# Side-chain changes in a nanobody against diphthamide biosynthesis protein 3

The target was diphthamide biosynthesis protein 3 from Alveolata, or possibly one domain of it.

Target sequence: MIVESNYKAVETFDVIYEEVNLIDFEFDESIKTFFYPCPCGDIFEVTLEDLFKGENILKCPSCSLTIKILYTPEELHKYT

Starting nanobody, numbered sequentially along the chain: QLQLVESGGGLVQAGGSLRLSCTASGSSSIMGWFRQGPGKEREFVAVILKRDLVTYYVDSVKGRFTISRDNAKNTLYLQMNSLKSEDTAVYYCAAYSPLESRWAYWGKGTRVTVSS

Predicted starting complex, target first:
């Protein structure tokens, strides 16, 4: 009987730090890009185009934190 | 060119409080405080968004520091309570540039010294 089998069953997941409503992002119309702060002092960025492609999970450029963006297709379309 | 001017630094005893201010020459959507202690790299302290007042803090100041802003006055604040000797630093006001994807605008800093 091997105790290490219990440890091997524990998967490492990217931890969603926070689920964030799209309305809470700052939007820059000139570059069609959304911005939200990371606790580490860097900034999450995502373009409107990437959100239409379904890229709603962002990883911080500097650290391991991730956020999930909450929106409906209807809400997203209002930024077009 | 956005200009940022900090004020409110000084000498304070450990356990004390201090309020920093930063007046901006214009509006910026994302503003923050950074600090540089003696012999250390500049580090993130706190960030605030303009519209939703979303805030984040470095762990070492959570529960002790509060970032806030008055958008009508283009002024950013940092309320620092329960100060510790490790909070001794030059504190910088900063504004993020979406076009440059970086913290592009910086004040000259205000010195905070926490004595025992």
């Amino acid at each position: 009987m091997i105790v290490e089998s219990n440890y091997k069953a524990v998967e490492t997941f990217d931890v969603i730090y926070e689920e964030v409503n799209l309305i809470d992002f700052e939007f820059d119309e000139s570059i069609k890009t959304f911005f939200y702060p990371c606790p580490c002092g860097d900034i999450f960025e995502v373009t409107l185009e990437d959100l239409f492609k379904g890229e709603n999970i962002l990883k911080c450029p500097s650290c391991s934190l991730t956020i999930k963006i909450l929106y409906t297709p209807e809400e997203l379309h209002k930024y077009t | 060119q956005l200009q940022l001017v900090e004020s409110g630094g000084g000498l304070v005893q450990a356990g004390g409080s201090l309020r920093l201010s930063c007046t901006a020459s214009g509006s910026s959507s994302i503003m923050g405080w950074f600090r540089q202690g003696p012999g250390k790299e500049r580090e993130f302290v706190a960030v605030i968004l303009k519209r939703d007042l979303v805030t984040y803090y470095v762990d070492s100041v959570k529960g002790r520091f509060t970032i806030s802003r008055d958008n009508a006055k283009n002024t950013l604040y940092l309320q620092m309570n329960s100060l510790k000797s490790e909070d001794t630093a030059v504190y910088y006001c900063a504004a993020y540039s979406p076009l440059e994807s970086r913290w592009a605008y910086w004040g000259k800093g205000t010195r905070v010294t926490v004595s025992s």

All structures and outcomes described here were predicted by computation, and none was measured.

1. Val47Glu put an acid in place of a nanobody valine that rested against target Pro37. Predicted affinity fell sharply, and the complex could not be modelled with confidence. Burying a carboxylate against a nonpolar proline ring probably cost too much, because the charge would shed water without gaining a partner. The starting sequence remained the working design.

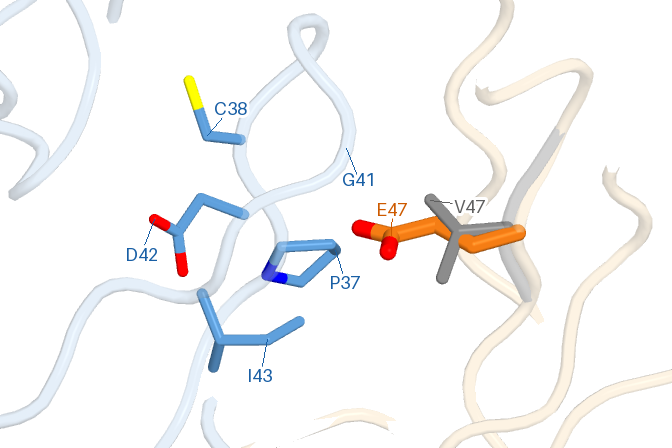
Val47Glu overlaid on the earlier pose, with the old side chain gray, the new one orange and target residues, including Pro37 and Cys38, blue. Dashes in these pictures mark polar contacts in a single prediction; the text follows the consensus of the predictions, so the two can differ.

2. Ser29Leu enlarged a small polar residue that touched target Glu26. Predicted affinity rose, and this variant became the working design. Leu29 kept that contact and also reached target Asp28, although nanobody Phe44 lost its contact with target Pro39. The longer side chain probably helped by covering more surface, since even acidic residues offer carbon atoms for packing.

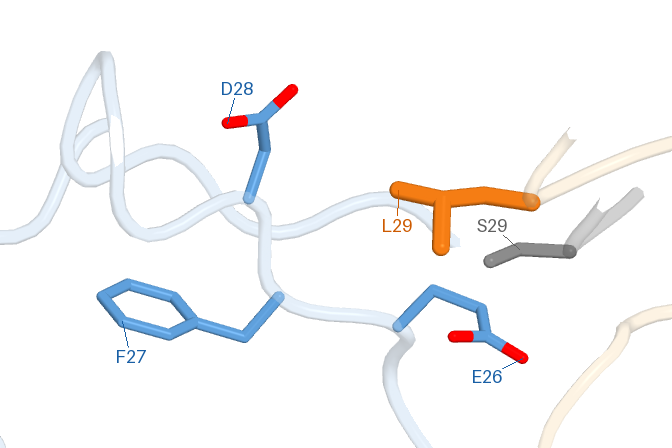
Ser29Leu beside target Glu26, Phe27 and Asp28.

3. Ile30Arg/Tyr96Phe changed two residues that both lay against target Phe35 and Ile43; the tyrosine also touched and hydrogen-bonded to target Glu45. The result was a large fall in predicted affinity. No reliable binding arrangement emerged. A long, charged arginine would plausibly suit this hydrophobic patch poorly, but this variant alone could not separate the two changes.

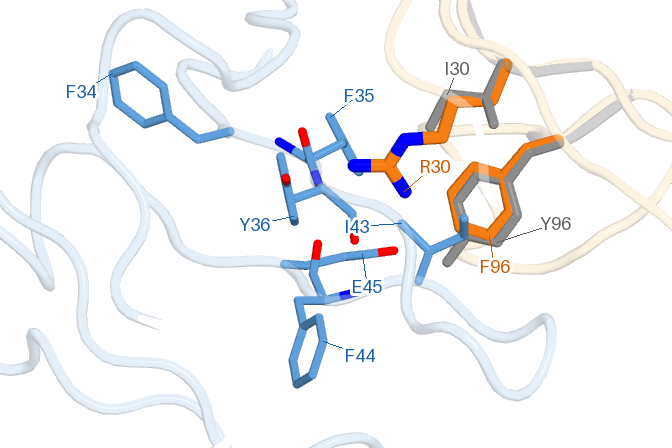
Ile30Arg/Tyr96Phe overlaid on the earlier pose, near target Phe35, Ile43 and Glu45.

4. Tyr96Phe, made alone, removed the hydroxyl that bonded to target Glu45. Predicted affinity was essentially unchanged, and the working design kept its tyrosine. Phe96 still packed against target Phe35 and Ile43, and nanobody Phe44 regained target Pro39. The hydrogen bond therefore seemed dispensable, which pointed to Ile30Arg as the likely source of the loss in variant 3.

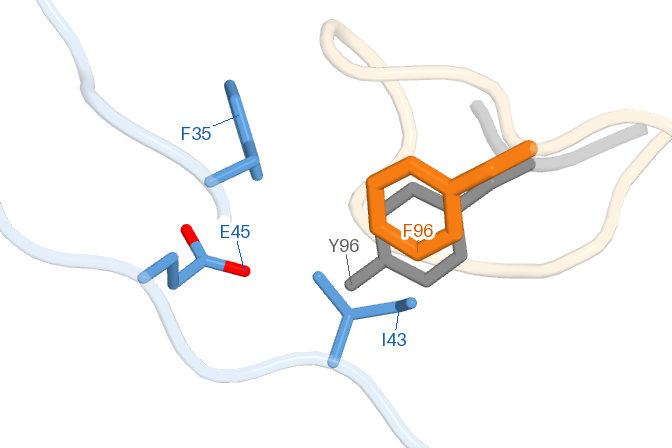
Tyr96Phe with target Phe35, Ile43 and Glu45.

5. Ser101Asp replaced another hydrogen-bond partner of target Glu45. Predicted affinity fell steeply. Asp101 set a negative charge close to that glutamate, nanobody Tyr96 lost its own bond to it, and nanobody Leu99 lost contact with target Ile31. Repulsion between the two acids probably disturbed the surrounding loop, costing more than a single hydrogen bond.

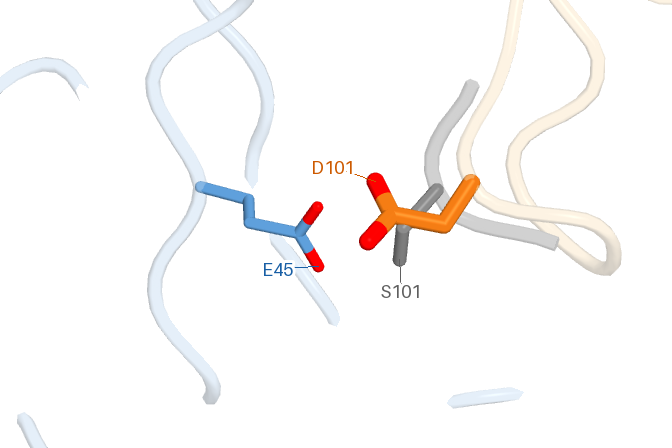
Ser101Asp next to target Glu45.

6. Tyr56His substituted a smaller ring for one that packed against target Tyr36, Pro37 and Pro39 and hydrogen-bonded to target Glu18 and Tyr36. Predicted affinity held about level, and the change was not kept. His56 retained the interactions with Tyr36 and Pro37 but gave up the others, while nanobody Phe44 picked up target Pro39. The bond to Glu18 was apparently not essential.

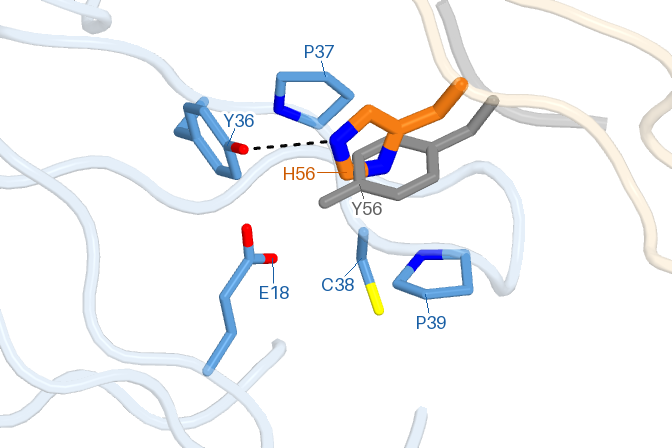
Tyr56His among target Glu18, Tyr36, Pro37 and Pro39.

7. Ser28Pro altered a nanobody residue that had no lasting contact with the target. Predicted affinity rose, and Pro28 joined Leu29 in the working design. The proline made no lasting contact either, so contacts did not explain the gain. One possibility is that its ring restricted the backbone and steadied the loop carrying nanobody Leu29 and Ile30.

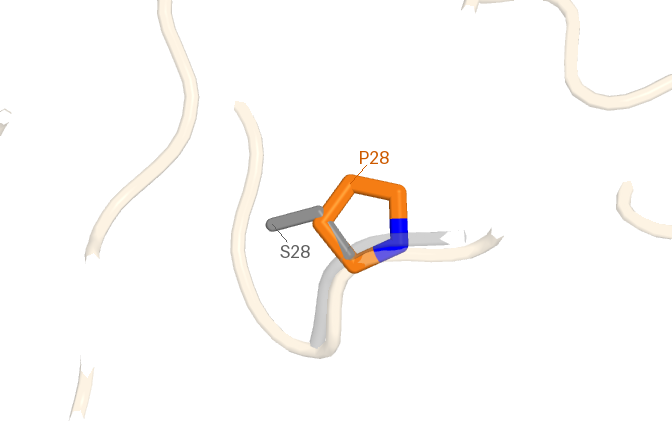
Ser28Pro, with no target residue near enough to be drawn.

8. Tyr56Trp brought a larger ring to the position that bonded to target Glu18 and lay against target Tyr36, Pro37 and Pro39. A large fall in predicted affinity followed. Trp56 kept both proline contacts, reached target Tyr17 and bonded to the Pro37 backbone, but lost Glu18 and Tyr36. Nanobody Pro98 also parted from target Asp28, suggesting that the bulky indole shifted the fit elsewhere.

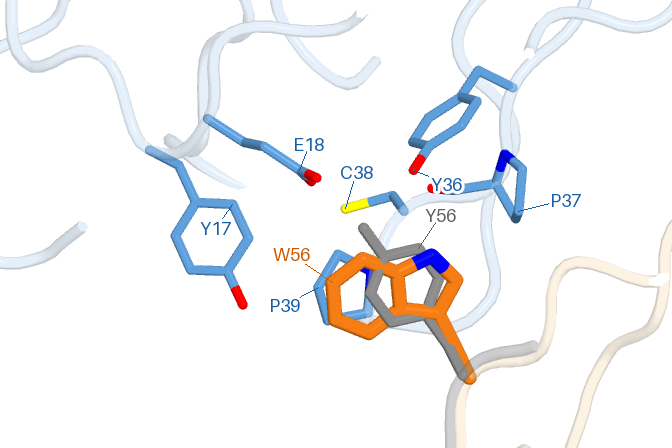
Tyr56Trp with target Tyr17, Glu18, Tyr36, Pro37 and Pro39.

9. Tyr56Phe removed only the hydroxyl, the group that bonded to target Glu18. There was no appreciable change in predicted affinity, and the working design retained Tyr56. Phe56 preserved the packing against target Tyr36, Pro37 and Pro39. As with histidine, the missing bond seemed to matter little, perhaps because water could satisfy the glutamate equally well.

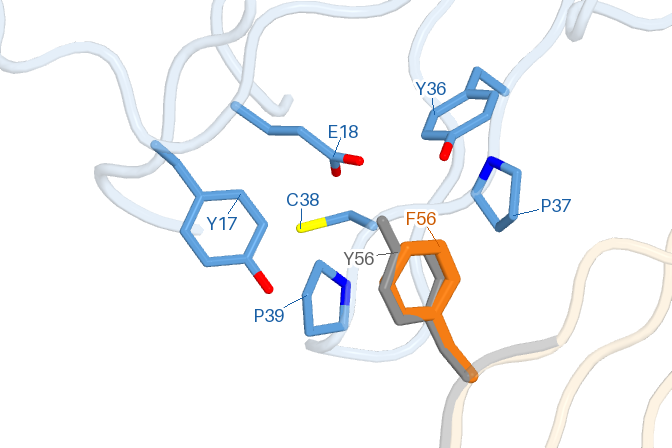
Tyr56Phe beside target Glu18, Tyr36, Pro37 and Pro39.

10. Tyr96Leu placed an aliphatic side chain where the tyrosine met target Phe35, Ile43 and Glu45. Predicted affinity fell far below that of the working design. The nanobody could not be placed reliably on the target. Since phenylalanine had been tolerated, hydrophobicity alone seemed insufficient, and the site probably required the reach or flat face of an aromatic ring.

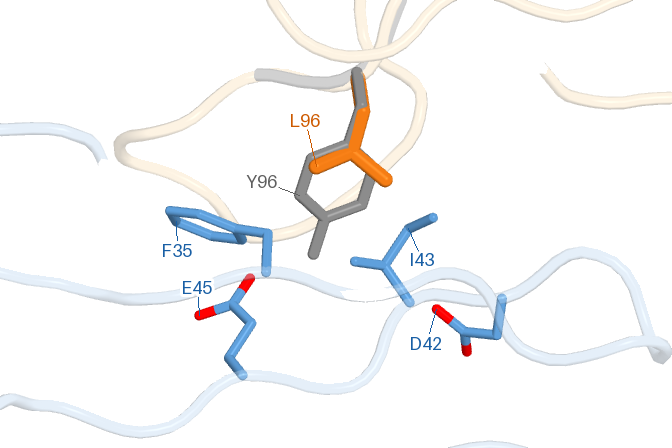
Tyr96Leu overlaid on the earlier pose, near target Phe35, Ile43 and Glu45.

11. Leu53Gly removed a nanobody side chain that did not consistently touch the target. Predicted affinity stayed about the same, and the change was not carried forward. Gly53 likewise made no steady contact. With no interaction to lose, the position could apparently absorb even a large reduction in size.

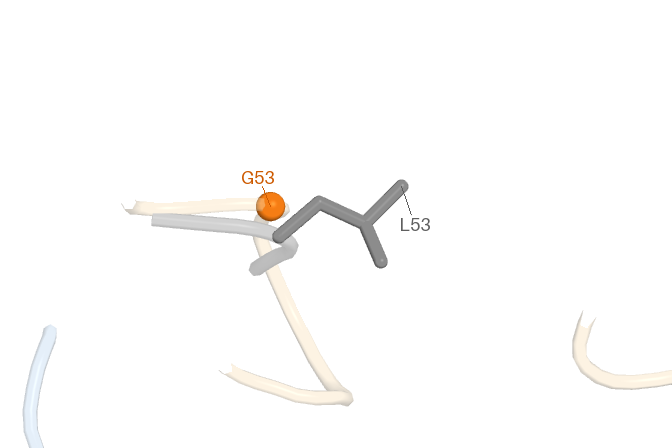
Leu53Gly, with no target residue within drawing distance.

12. Tyr56Asp exchanged the ring that contacted target Glu18, Tyr36, Pro37 and Pro39 for a short acid. Predicted affinity fell. Asp56 touched only the two prolines, and nanobody Pro98 lost target Asp28. Reduced packing may have contributed, but the likelier problem was a negative charge on a largely nonpolar surface with target Glu18 nearby.

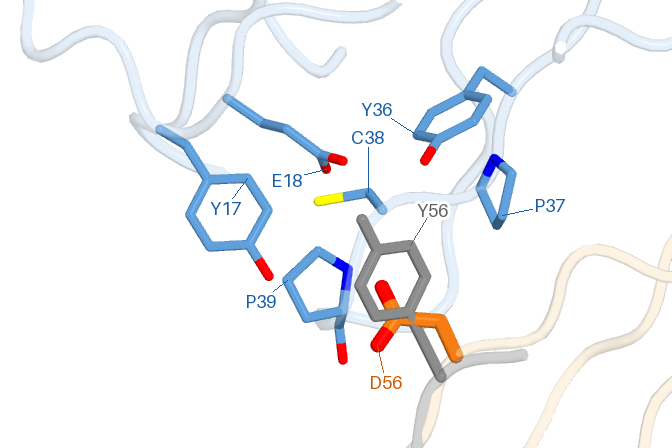
Tyr56Asp among target Glu18, Tyr36, Pro37 and Pro39.

13. Pro98Met replaced a proline that sat against target Asp28 and Phe35. The fall in predicted affinity was large. Met98 kept only the Phe35 contact, and nanobody Leu29 lost its contact with target Asp28 as well. The compact proline probably supplied both a close fit and a backbone constraint that flexible methionine could not reproduce.

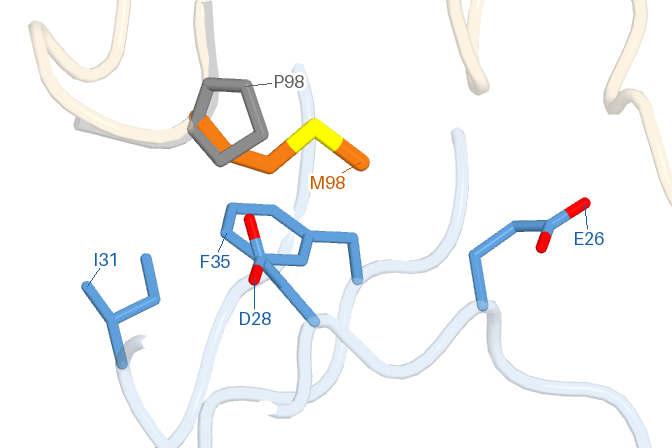
Pro98Met with target Glu26, Asp28, Ile31 and Phe35.

14. Arg51Lys/Trp103Ser changed two nanobody residues that bonded to the target's main chain. Arg51 reached the backbone of target Ile23 and Phe25 and used its own backbone to bond to target Glu26; Trp103 bonded to target Gly41 and leaned on target Ile43. Predicted affinity fell sharply, leaving no trustworthy model of the complex. Lysine offers fewer hydrogen-bond donors than arginine, and serine lacks the reach and surface of tryptophan, so either change or both could have been responsible.

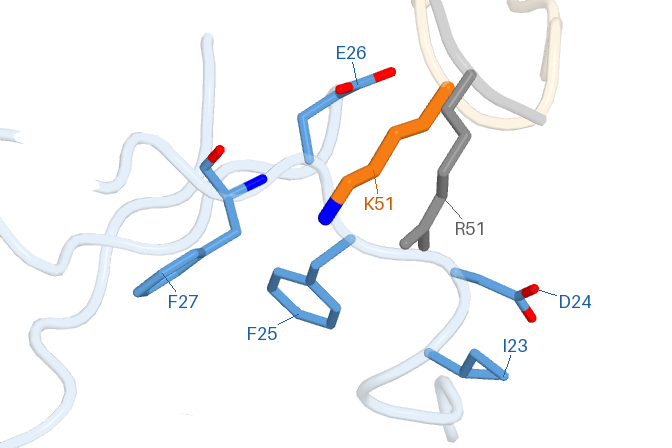
Arg51Lys overlaid on the earlier pose, near target Ile23, Phe25 and Glu26.

15. Ile30Asp/Val54Tyr altered the isoleucine on target Phe35 and Ile43 together with the valine on target Tyr36. Predicted affinity fell by a wide margin. No dependable pose was obtained. An acid on the hydrophobic patch was a plausible cause, as was crowding by the larger tyrosine, but neither change was tested alone.

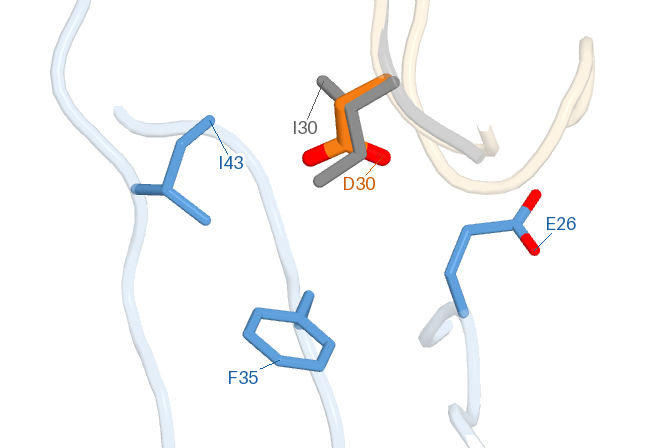
Ile30Asp overlaid on the earlier pose, near target Glu26, Phe35 and Ile43.

16. Tyr96Ile introduced a beta-branched residue where the tyrosine contacted target Phe35, Ile43 and Glu45. Predicted affinity fell steeply, and the binding geometry became uncertain. The agreement with leucine strengthened the inference that a shorter, branched hydrocarbon could not fill the space occupied by the ring.

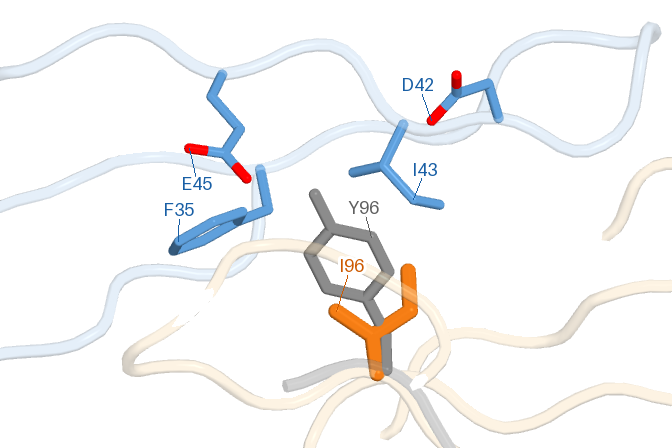
Tyr96Ile overlaid on the earlier pose, beside target Phe35, Ile43 and Glu45.

17. Asp52Ser/Tyr96Phe removed a negative charge close to target Asp24 and the hydroxyl that bonded to target Glu45. Predicted affinity rose greatly, and both changes entered the working design. Ser52 packed against target Asp24, hydrogen-bonded to that residue's backbone and used its own backbone to bond to target Glu26. Phe96 remained on target Phe35 and Ile43. Because Tyr96Phe alone had been neutral in an earlier working design, the gain probably came mainly from Asp52Ser, which traded repulsion for hydrogen bonds.

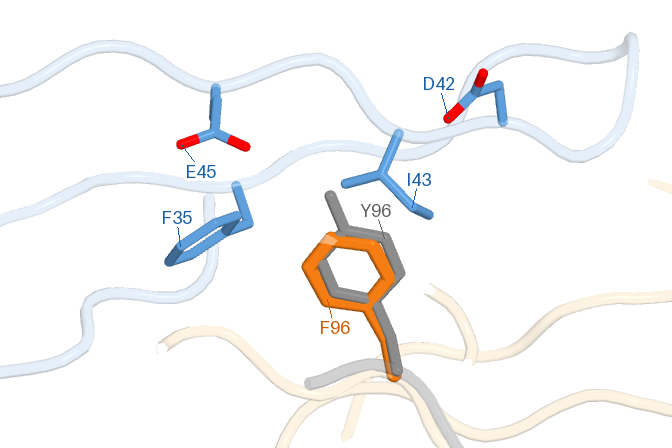
Tyr96Phe with target Phe35, Asp42, Ile43 and Glu45.

18. Leu49Asp replaced a leucine lying against target Glu26 and Pro37 with an acid of similar shape. Predicted affinity fell a long way, and no convincing complex was found. The aspartate probably paid two penalties, partial burial against the proline and repulsion from the glutamate.

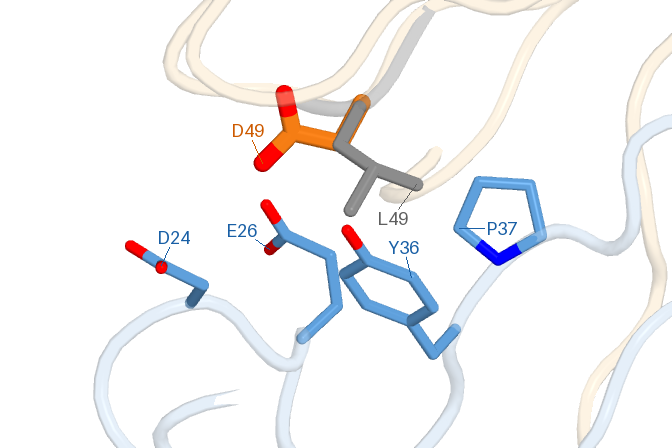
Leu49Asp overlaid on the earlier pose, near target Asp24, Glu26 and Pro37.

19. Tyr56Asn put a small neutral amide where the tyrosine now touched target Tyr17, Tyr36, Pro37 and Pro39 and bonded to target Glu18. Predicted affinity scarcely moved, and the change was not adopted. Asn56 bonded to the backbone of target Pro37 and packed against target Cys38 and Pro39. Elsewhere, nanobody Ser52 lost its bond to target Glu26, and nanobody Trp103 lost target Ile43. The new contacts may have offset these losses, and the contrast with similarly sized aspartate suggested that charge had been the difficulty in variant 12.

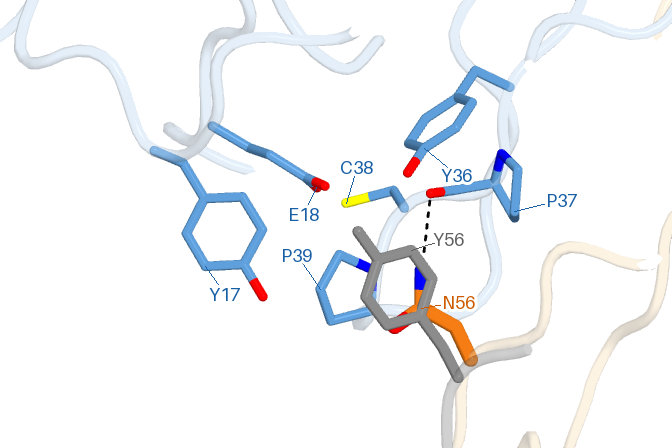
Tyr56Asn among target Tyr36, Pro37, Cys38 and Pro39.

The best design overall was variant 17, which carried Ser28Pro/Ser29Leu/Asp52Ser/Tyr96Phe. Its predicted affinity was far above that of the starting nanobody, and its interface was modelled with confidence.

Final sequence: QLQLVESGGGLVQAGGSLRLSCTASGSPLIMGWFRQGPGKEREFVAVILKRSLVTYYVDSVKGRFTISRDNAKNTLYLQMNSLKSEDTAVYYCAAFSPLESRWAYWGKGTRVTVSS

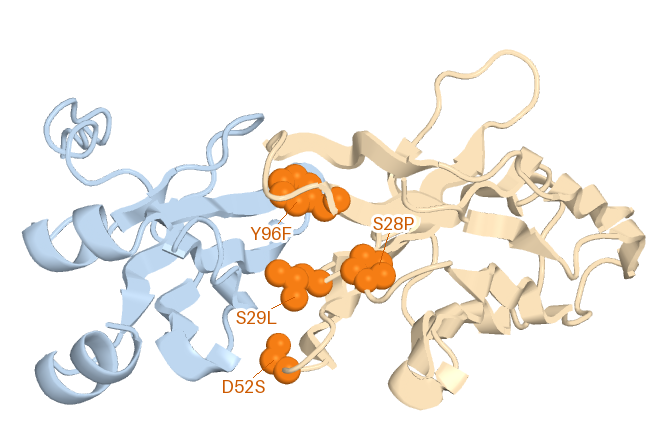
The whole final complex, with the target pale blue, the nanobody pale orange and the side chains that differ from the start as orange spheres.

Taken together, the predictions favored a binder that covered the target's hydrophobic surface with well-fitted nonpolar side chains. Target Phe35 and Ile43 were best served by nanobody Ile30, Pro98 and an aromatic ring at position 96, either phenylalanine or tyrosine. Nanobody Val47 and Leu49 covered target Pro37, and nanobody position 56 accepted tyrosine, phenylalanine, histidine or asparagine. Nanobody Arg51, Val54 and Trp103 also made contacts, although their individual importance was not isolated.

Near the target's acidic residues, the predictions favored neutral partners on the nanobody: Ser52 by target Asp24, Ser101 by target Glu45, and Leu29 across target Glu26 and Asp28. Proline was preferred to serine at nanobody position 28, outside the contact surface. The predictions argued most consistently against acids at the interface, as at nanobody positions 47, 49, 56 and 101, and probably 52. They also disfavored tryptophan at 56, leucine or isoleucine at 96, methionine at 98 and, less certainly, a charge of either sign at 30.